Scientist: What part of the target does this binder cover? The target is the dynein light chain roadblock from Diversisporales, a small protein associated with the dynein motor.

Colleague: A greasy strip with a charged rim. The target's helix offers V6, T9, I10 and L13, with E5 and R12 beside them. Its strands add I24, L85, A87, Y92, L94 and V96. Around these lie the loop residues Y18 and F74, the acids E83, D89, D91, D99 and E101, and the bases R76, R78 and K102. The binder lays its first helix across the strip.

Scientist: Here are the two chains, each numbered from its first residue.
Target sequence: MSNTEVEDTIKRLSANKYVQAVLIVNKEGQTIKSTLDESLSKKYSDLITKLVEQTIHVIREMDDEENKTNDLSFLRVRTKKHEILVAPDTDYLLIVIQDPEKS
Starting binder, our first template: MELEKVKATIFITLLKKNGKVYVKEFGFENYDKLLAEQRLLTLLKFIEAIVKFREEHDDVDGDVIKDVKIDLEFTQPKKKN

Predicted complex (target, then binder):
Amino acid sequence: MSNTEVEDTIKRLSANKYVQAVLIVNKEGQTIKSTLDESLSKKYSDLITKLVEQTIHVIREMDDEENKTNDLSFLRVRTKKHEILVAPDTDYLLIVIQDPEKS
Amino acid sequence: MELEKVKATIFITLLKKNGKVYVKEFGFENYDKLLAEQRLLTLLKFIEAIVKFREEHDDVDGDVIKDVKIDLEFTQPKKKN
């Protein structure tokens, strides 16, 4: 990724007080870009790629027909320490980890 | 005509504990026709809209994103001949 606007947007997102991390992962599960150090980037990329694969598997198994029209559009996972936002694309996963919403 | 413009509008709804509802609109066009870098930028801006909307409405009791609603608006004729 060499688009200056992409890099500027990642910087703005990373500077937000709620954002812990921004990652972009390719179709093979490799980290293309990350705001985290190398070891944590690999760990989160591997874990979240597997989560997405299993989520898609579940969605397809829930449907009695072929999965032509159903697909994962957006995944939001809230835990005690993280809120994980995943926007999948044909070529990559965009992953943003932020502080959980308070109740 | 064979113009293939697809417009999508996403509504991000924030329900606060005091019962107030705030809605943010995010729009994009022809996502599947964009280059990979432009698709990435679209998704980054979408998530940025969510994060900024949360920050704008931050308070002591916190905010809850209740719903992400996707409404699609097509700007081209669809033919089924």

Colleague: One caution: nobody has measured binding here. The structures and the effects we discuss all come from a structure prediction model.

Scientist: Take V21E/E55N/D58E first. In the binder, V21 sits on strand 2 with no steady target contact. E55, on helix 1, hydrogen-bonds the target's N16 and rests on Y18. D58, in the loop after the helix, hydrogen-bonds Y18 and lies against it. Suppose all three mutations were present: would this become a poorer binder?

Colleague: Yes, a much poorer one, by prediction. The model no longer settles on one placement of the binder, so the new contacts can't be read. With three changes at once, none can be blamed alone. The template stays.

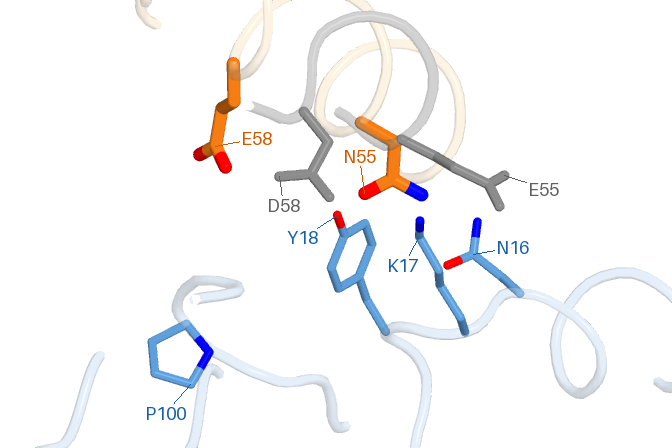
Close-up of E55N and D58E, with the old side chains gray, the new ones orange and the target's N16, K17, Y18 and P100 blue. Here and below, any dashes link polar atoms that lie close in one sampled model; the text follows the consensus of the predictions, so the two can differ.

Scientist: Now V21E by itself, on the same template, where V21 still has no steady target contact. Which is expected to bind more tightly, the variant or the template?

Colleague: The template, by a wide margin in the predictions. Again there is no dependable placement. This one mutation is enough for a large predicted loss, yet the contacts don't explain it, since V21 had none to lose. The template is unchanged.

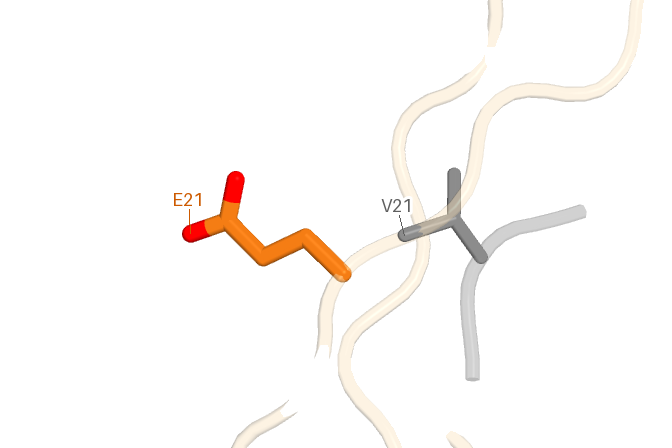
Close-up of V21E, laid onto the earlier design's pose, with no target residue close enough to be drawn.

Scientist: Next, F46L/E48D/D63N. On helix 1, F46 lies against the target's F74 and E48 forms a salt bridge with R12. D63, on strand 3, only grazes K102. Is binding improved over the template?

Colleague: No, the model expects it to decline sharply, and it finds no clear pose. One possible reason is size: leucine fills less space against F74 than phenylalanine does. The trio can't be separated, though, and the template stays.

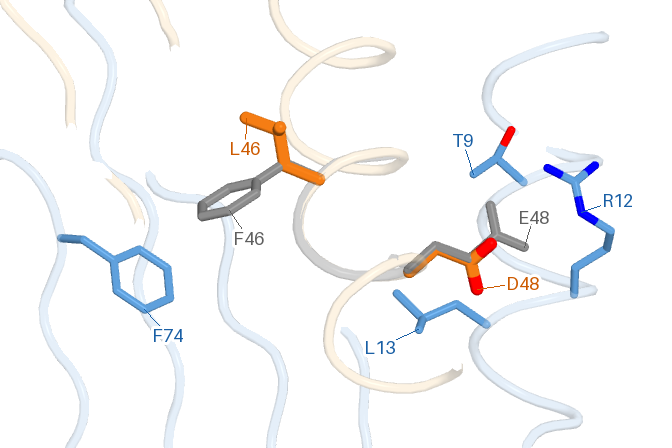
Close-up of F46L and E48D, with the target's T9, R12, L13 and F74.

Scientist: Then E37S/L40I/L44F, all on helix 1. E37 rests on the target's M1. L40 packs against V6, I24 and Y92, and its backbone hydrogen-bonds Y92. L44 packs against V6, T9, I10 and L94. Is it correct to say this design outperforms the template?

Colleague: No, it is predicted to underperform, plainly though not drastically. The new contacts can't be read with confidence. Phenylalanine may be too bulky for the space L44 fills, but the other two mutations could share the blame. We keep the template.

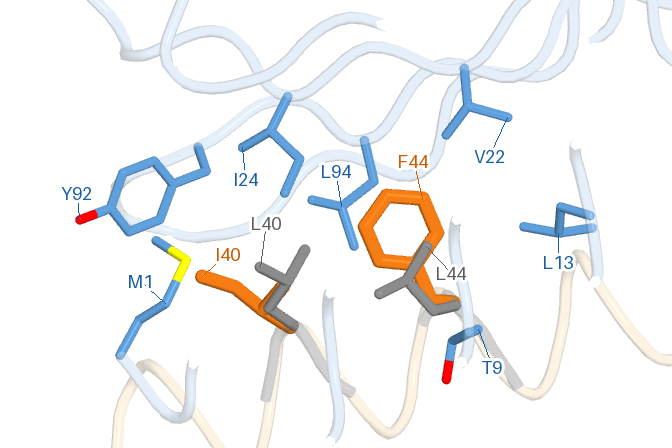
Close-up of L40I and L44F, with the target's M1, T9, L13, V22, I24, Y92 and L94.

Scientist: What about F26Q/L35T/E37A? F26, on strand 2, and L35, in the loop before helix 1, have no steady target contact. E37 still rests on the target's M1. Is this set likely to harm binding?

Colleague: No, it is likely beneficial, with a large predicted gain. Q26 now brushes the target's S73 and F74, A37 grazes Y92, and T35 still touches nothing steadily. Nearby, V21 gains backbone hydrogen bonds to R76 and E101, while K20 comes close to the like-charged R78. L40 loses its contact with V6 and its backbone hydrogen bond to Y92. Swapping two greasy side chains that had no steady target contact for polar ones may help, but the gain belongs to the set. All three mutations are carried forward in a new template.

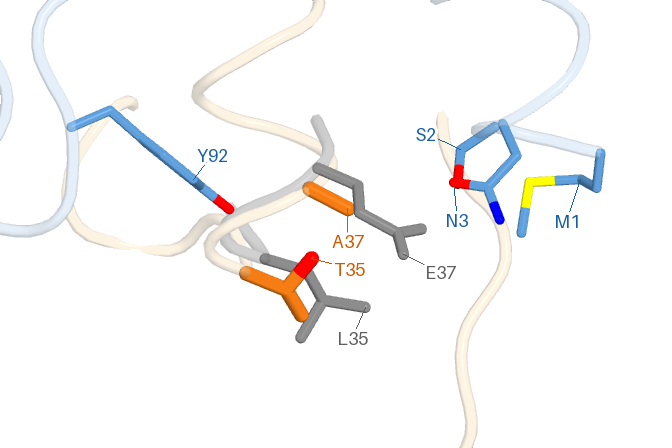
Close-up of L35T and E37A, with the target's M1, S2, N3 and Y92.

Scientist: On that template, consider Q26H. Q26 only brushes the target's S73 and F74. Suppose histidine were there instead: would the binder get worse?

Colleague: No, it is predicted to be about as good as before. H26 has no steady target contact, and losing so faint a touch would be expected to cost little. The template keeps Q26.

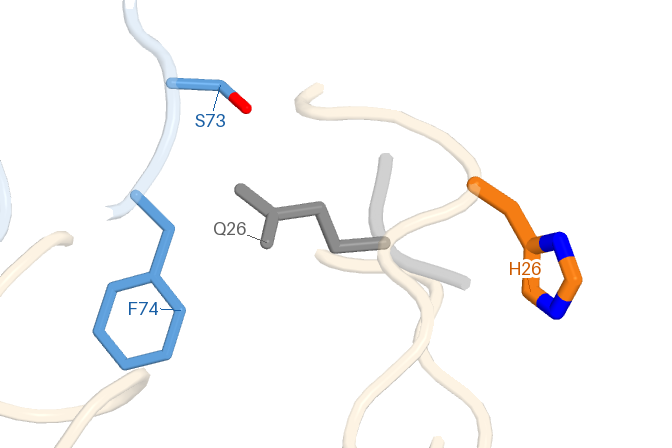
Close-up of Q26H, with the target's S73 and F74.

Scientist: Now V21E/Q26P/L44A. V21 makes backbone hydrogen bonds to the target's R76 and E101 and lies against E101. Q26 has its faint touch on S73 and F74, and L44 packs against V6, T9, I10 and L94. Which should bind more tightly, this or the template?

Colleague: The template, by a plain predicted margin. E21 adds a backbone hydrogen bond to R78 and a salt bridge with R76, though it sits near the like-charged E101. P26 has no steady contact. A44 reaches only T9, so the smaller side chain probably gives up useful greasy contact. Gains elsewhere, such as a salt bridge from the binder's R54 to E83, don't rescue the set, and the template stays.

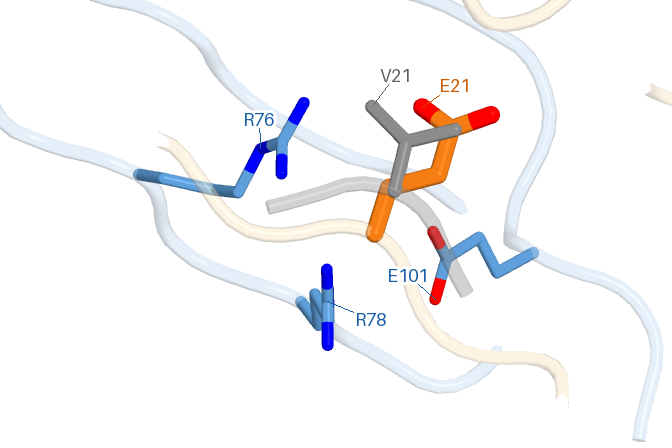
Close-up of V21E, with the target's R76, R78 and E101.

Scientist: Next is K20H/Y31H/R54Y. K20, on strand 2, sits near the target's like-charged R78. Y31, in a loop, hydrogen-bonds D89. R54, on helix 1, packs on Y18 and Q98, hydrogen-bonds Q98, and also bonds to the backbone of D99 and P100. Does binding improve?

Colleague: No, a large decline is predicted. H31 keeps the bond to D89, and H20 has no steady contact. Y54 finds new hydrogen bonds to R76 and E83, but tyrosine lacks arginine's positive charge, which probably suits this acidic corner. V21 also loses its contacts with E101. The three came together, so that remains a suspicion, and the template stands.

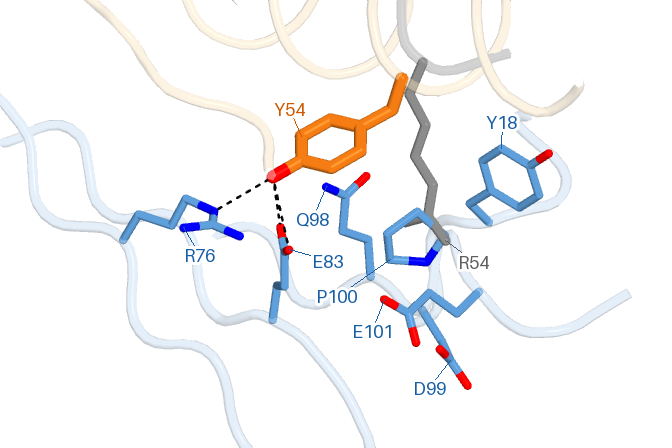
Close-up of R54Y, with the target's Y18, R76, E83, Q98, D99, P100 and E101.

Scientist: And G19H/K20N/L44N? G19, in a loop, grazes the target's E101, K20 is still near R78, and L44 has its greasy contacts with V6, T9, I10 and L94. Would this design outperform the template?

Colleague: It would not; the model puts it far behind, with no clear pose. Asparagine is polar, which likely suits L44's greasy surroundings badly, though the other two mutations may contribute. The template is unchanged.

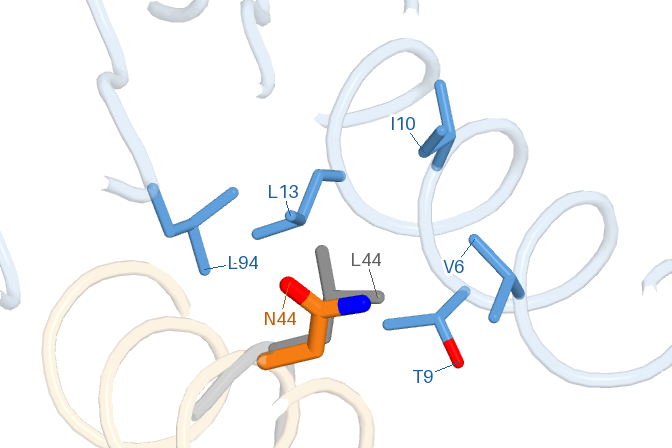
Close-up of L44N, with the target's V6, T9, I10, L13 and L94.

Scientist: A single mutation now: L41N. L41, on helix 1, packs against the target's E5 and V6. Is the change likely to be harmful?

Colleague: Yes, likely harmful, to a plain degree. N41 hydrogen-bonds E5, and the neighboring L40 regains its contact with V6. Even so, the new bond apparently doesn't make up for L41's lost greasy contact. Leucine stays in the template.

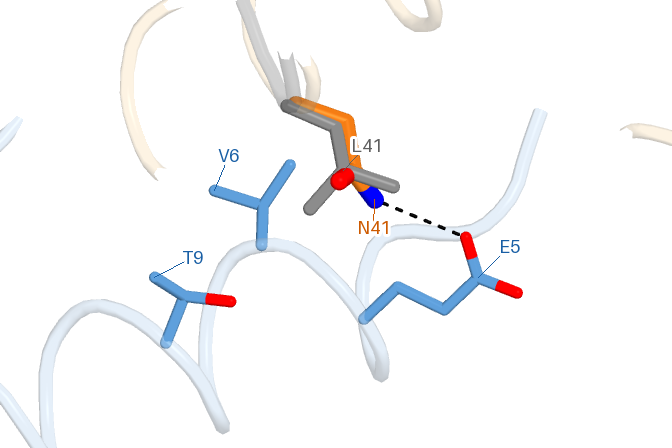
Close-up of L41N, with the target's E5, V6 and T9.

Scientist: Consider R39Q/K45I/R54F, all on helix 1. R39 packs on the target's D89 and forms salt bridges with D89 and D91. K45 sits near the like-charged R12. R54 holds Y18, Q98 and the backbone of D99 and P100. Suppose all three were present: a poorer binder?

Colleague: Yes, a far poorer one in the model, which finds no confident placement. Two arginines facing acidic regions lose their positive charge, a likely problem, although the contributions can't be separated. The template keeps all three residues.

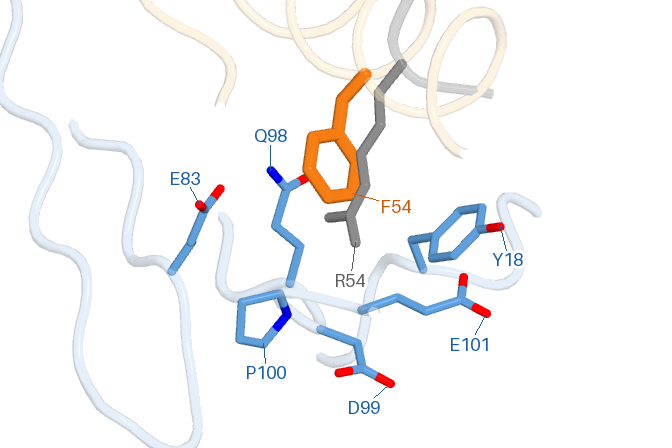
Close-up of R54F, with the target's Y18, E83, Q98, D99, P100 and E101.

Scientist: Back to V21E alone, this time on the template with Q26, T35 and A37. Here V21 has backbone hydrogen bonds to the target's R76 and E101 and lies against E101. Which is predicted to bind more tightly?

Colleague: The variant, by a plain margin. E21 keeps those bonds, adds a backbone one to R78, and still rests on E101 despite the like charge. R39 and L40 gain backbone hydrogen bonds to Y92, and L40 touches V6 again. On the other side, R54 loses its bond to Q98 and D58 its salt bridge with the target's K17. A negative side chain near R76 and R78 may be what helps. The same mutation looked very harmful in the starting design, where position 21 had no steady target contact, so its effect depends on context. E21 joins the template.

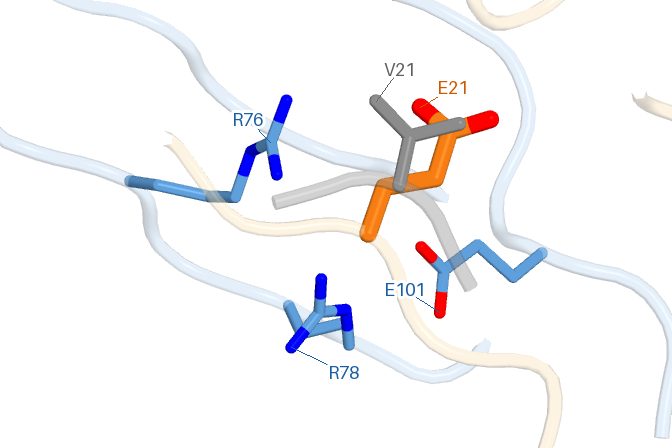
Close-up of V21E, with the target's R76, R78 and E101.

Scientist: Now L40E. L40 packs against the target's V6, I24 and Y92, with a backbone hydrogen bond to Y92. Does glutamate there improve binding?

Colleague: No, binding is predicted to fall sharply. E40 has no steady target contact, and the whole binder is placed differently. A charged side chain is likely a poor match for this greasy patch. L40 stays.

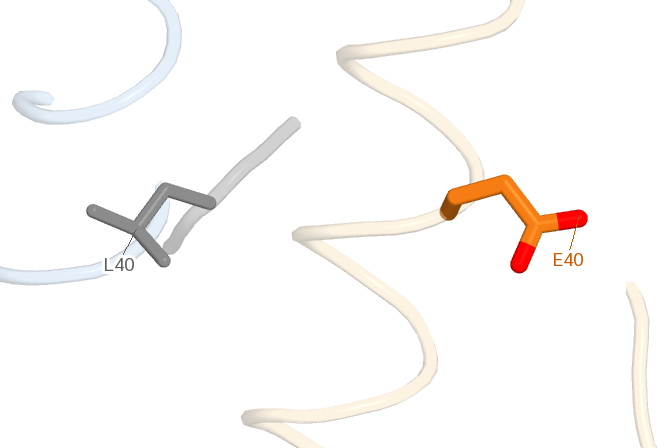
Close-up of L40E, with the old binder laid onto the new pose and no target residue close enough to be drawn.

Scientist: F46W comes next. F46 lies against the target's F74. Would the tryptophan variant outperform the template?

Colleague: No, it is expected to do far worse. W46 has no steady target contact. The binder's I70 now packs on F74 instead, while E21 loses its backbone bonds to R76 and E101. Tryptophan is aromatic too, so its larger size may be the trouble. F46 stays.

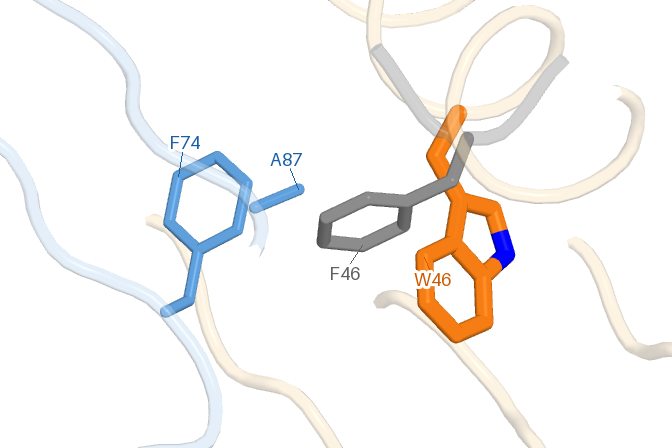
Close-up of F46W, with the target's F74 and A87.

Scientist: How about L3E? L3 is on strand 1, with no steady target contact. Is the mutation likely to be harmful?

Colleague: No, likely neutral. E3 touches nothing steadily either, which fits. There are small shifts elsewhere: R54 gains a bond to the backbone of P100 but loses its salt bridge with E101. The template keeps L3.

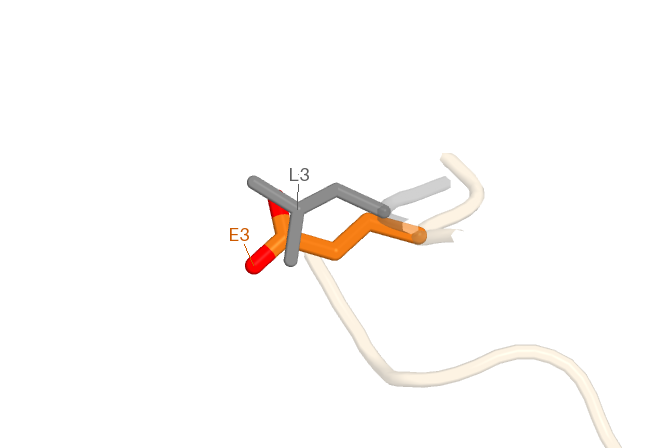
Close-up of L3E, with no target residue close enough to be drawn.

Scientist: Then Y31A/R54Q/D58V. Y31 hydrogen-bonds the target's D89. R54 packs on Y18 and E101, has salt bridges with E83 and E101, and bonds to the backbone of D99. D58 hydrogen-bonds Y18, packs on Y18 and K102, and pairs with K102 in a salt bridge. Suppose these were replaced: a poorer binder?

Colleague: Yes, much poorer by prediction. A31 has no steady contact, Q54 keeps only hydrogen bonds to E83 and Q98, and V58 merely rests on Y18. The likely cost is the lost charge pairing, shared among the mutations in some unknown way. The template holds.

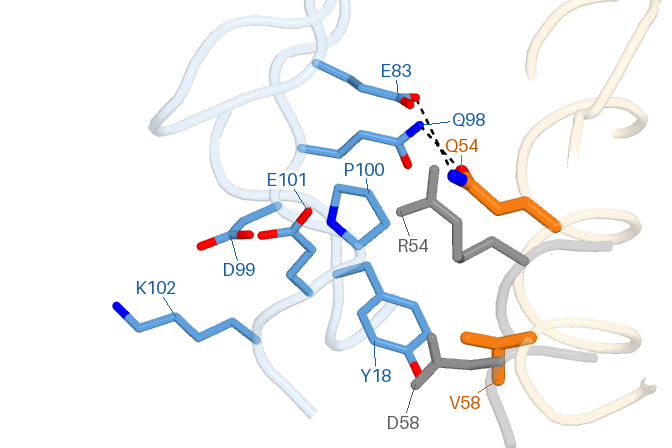
Close-up of R54Q and D58V, with the target's Y18, E83, Q98, D99, P100, E101 and K102.

Scientist: And A36N/L44Y/F74V? A36, on helix 1, grazes the target's D91 and Y92. L44 packs on V6, T9, I10 and L94. The binder's own F74, on strand 3, has no steady target contact. Which binds more tightly, this or the template?

Colleague: The template, by a large predicted margin; the variant gets no clear pose. Tyrosine is bulkier and more polar than leucine, so it may not suit position 44, but the set doesn't isolate it.

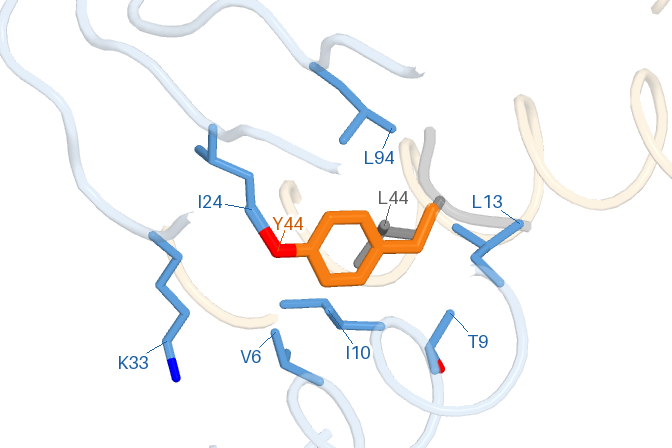
Close-up of L44Y, with the target's V6, T9, I10, L13, I24, K33 and L94.

Scientist: So which design comes out best overall?

Colleague: The current template: the starting binder with V21E/F26Q/L35T/E37A. It is predicted to bind far better than the start.
Best design: MELEKVKATIFITLLKKNGKEYVKEQGFENYDKLTAAQRLLTLLKFIEAIVKFREEHDDVDGDVIKDVKIDLEFTQPKKKN

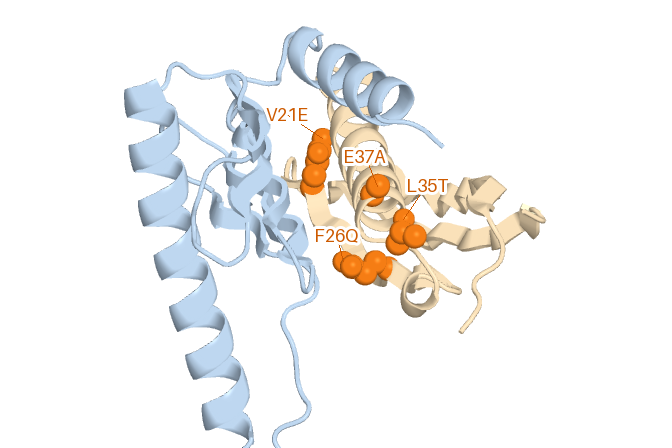
The whole final complex, with the target pale blue, the binder pale orange and the side chains that differ from the start shown as orange spheres.

Scientist: What does this target want from a binder, then?

Colleague: The predictions favor a helix with a greasy face and charged edges. L40, L41 and L44 cover the target's V6, I10, I24, Y92 and L94. The evidence is firmest at 40 and 41, where a lone glutamate or asparagine hurt. At 44, phenylalanine, alanine, asparagine and tyrosine all came in losing sets, so leucine is the safe choice rather than a proven need. F46 suits the target's F74: tryptophan alone failed, and leucine failed in company. I47 and V51 also pack on the greasy strip, but were never varied.

Scientist: And the edges?

Colleague: Keep positive charge at R39, facing D89 and D91, and at R54, facing E83 and E101. Every replacement there lost, though always alongside other mutations. D58 pairs with K102 and E48 with R12, on similarly shared evidence. Glutamate at 21, near R76 and R78, is favored only once Q26, T35 and A37 are in place. Positions 3 and 26 look tolerant of the single swaps tried.

Scientist: What should be avoided?

Colleague: Polar or charged side chains in the middle of the greasy face, a bulkier ring at 46, and stripping charge from the arginines. It is also unwise to assume a mutation that fails in one template will fail in the next.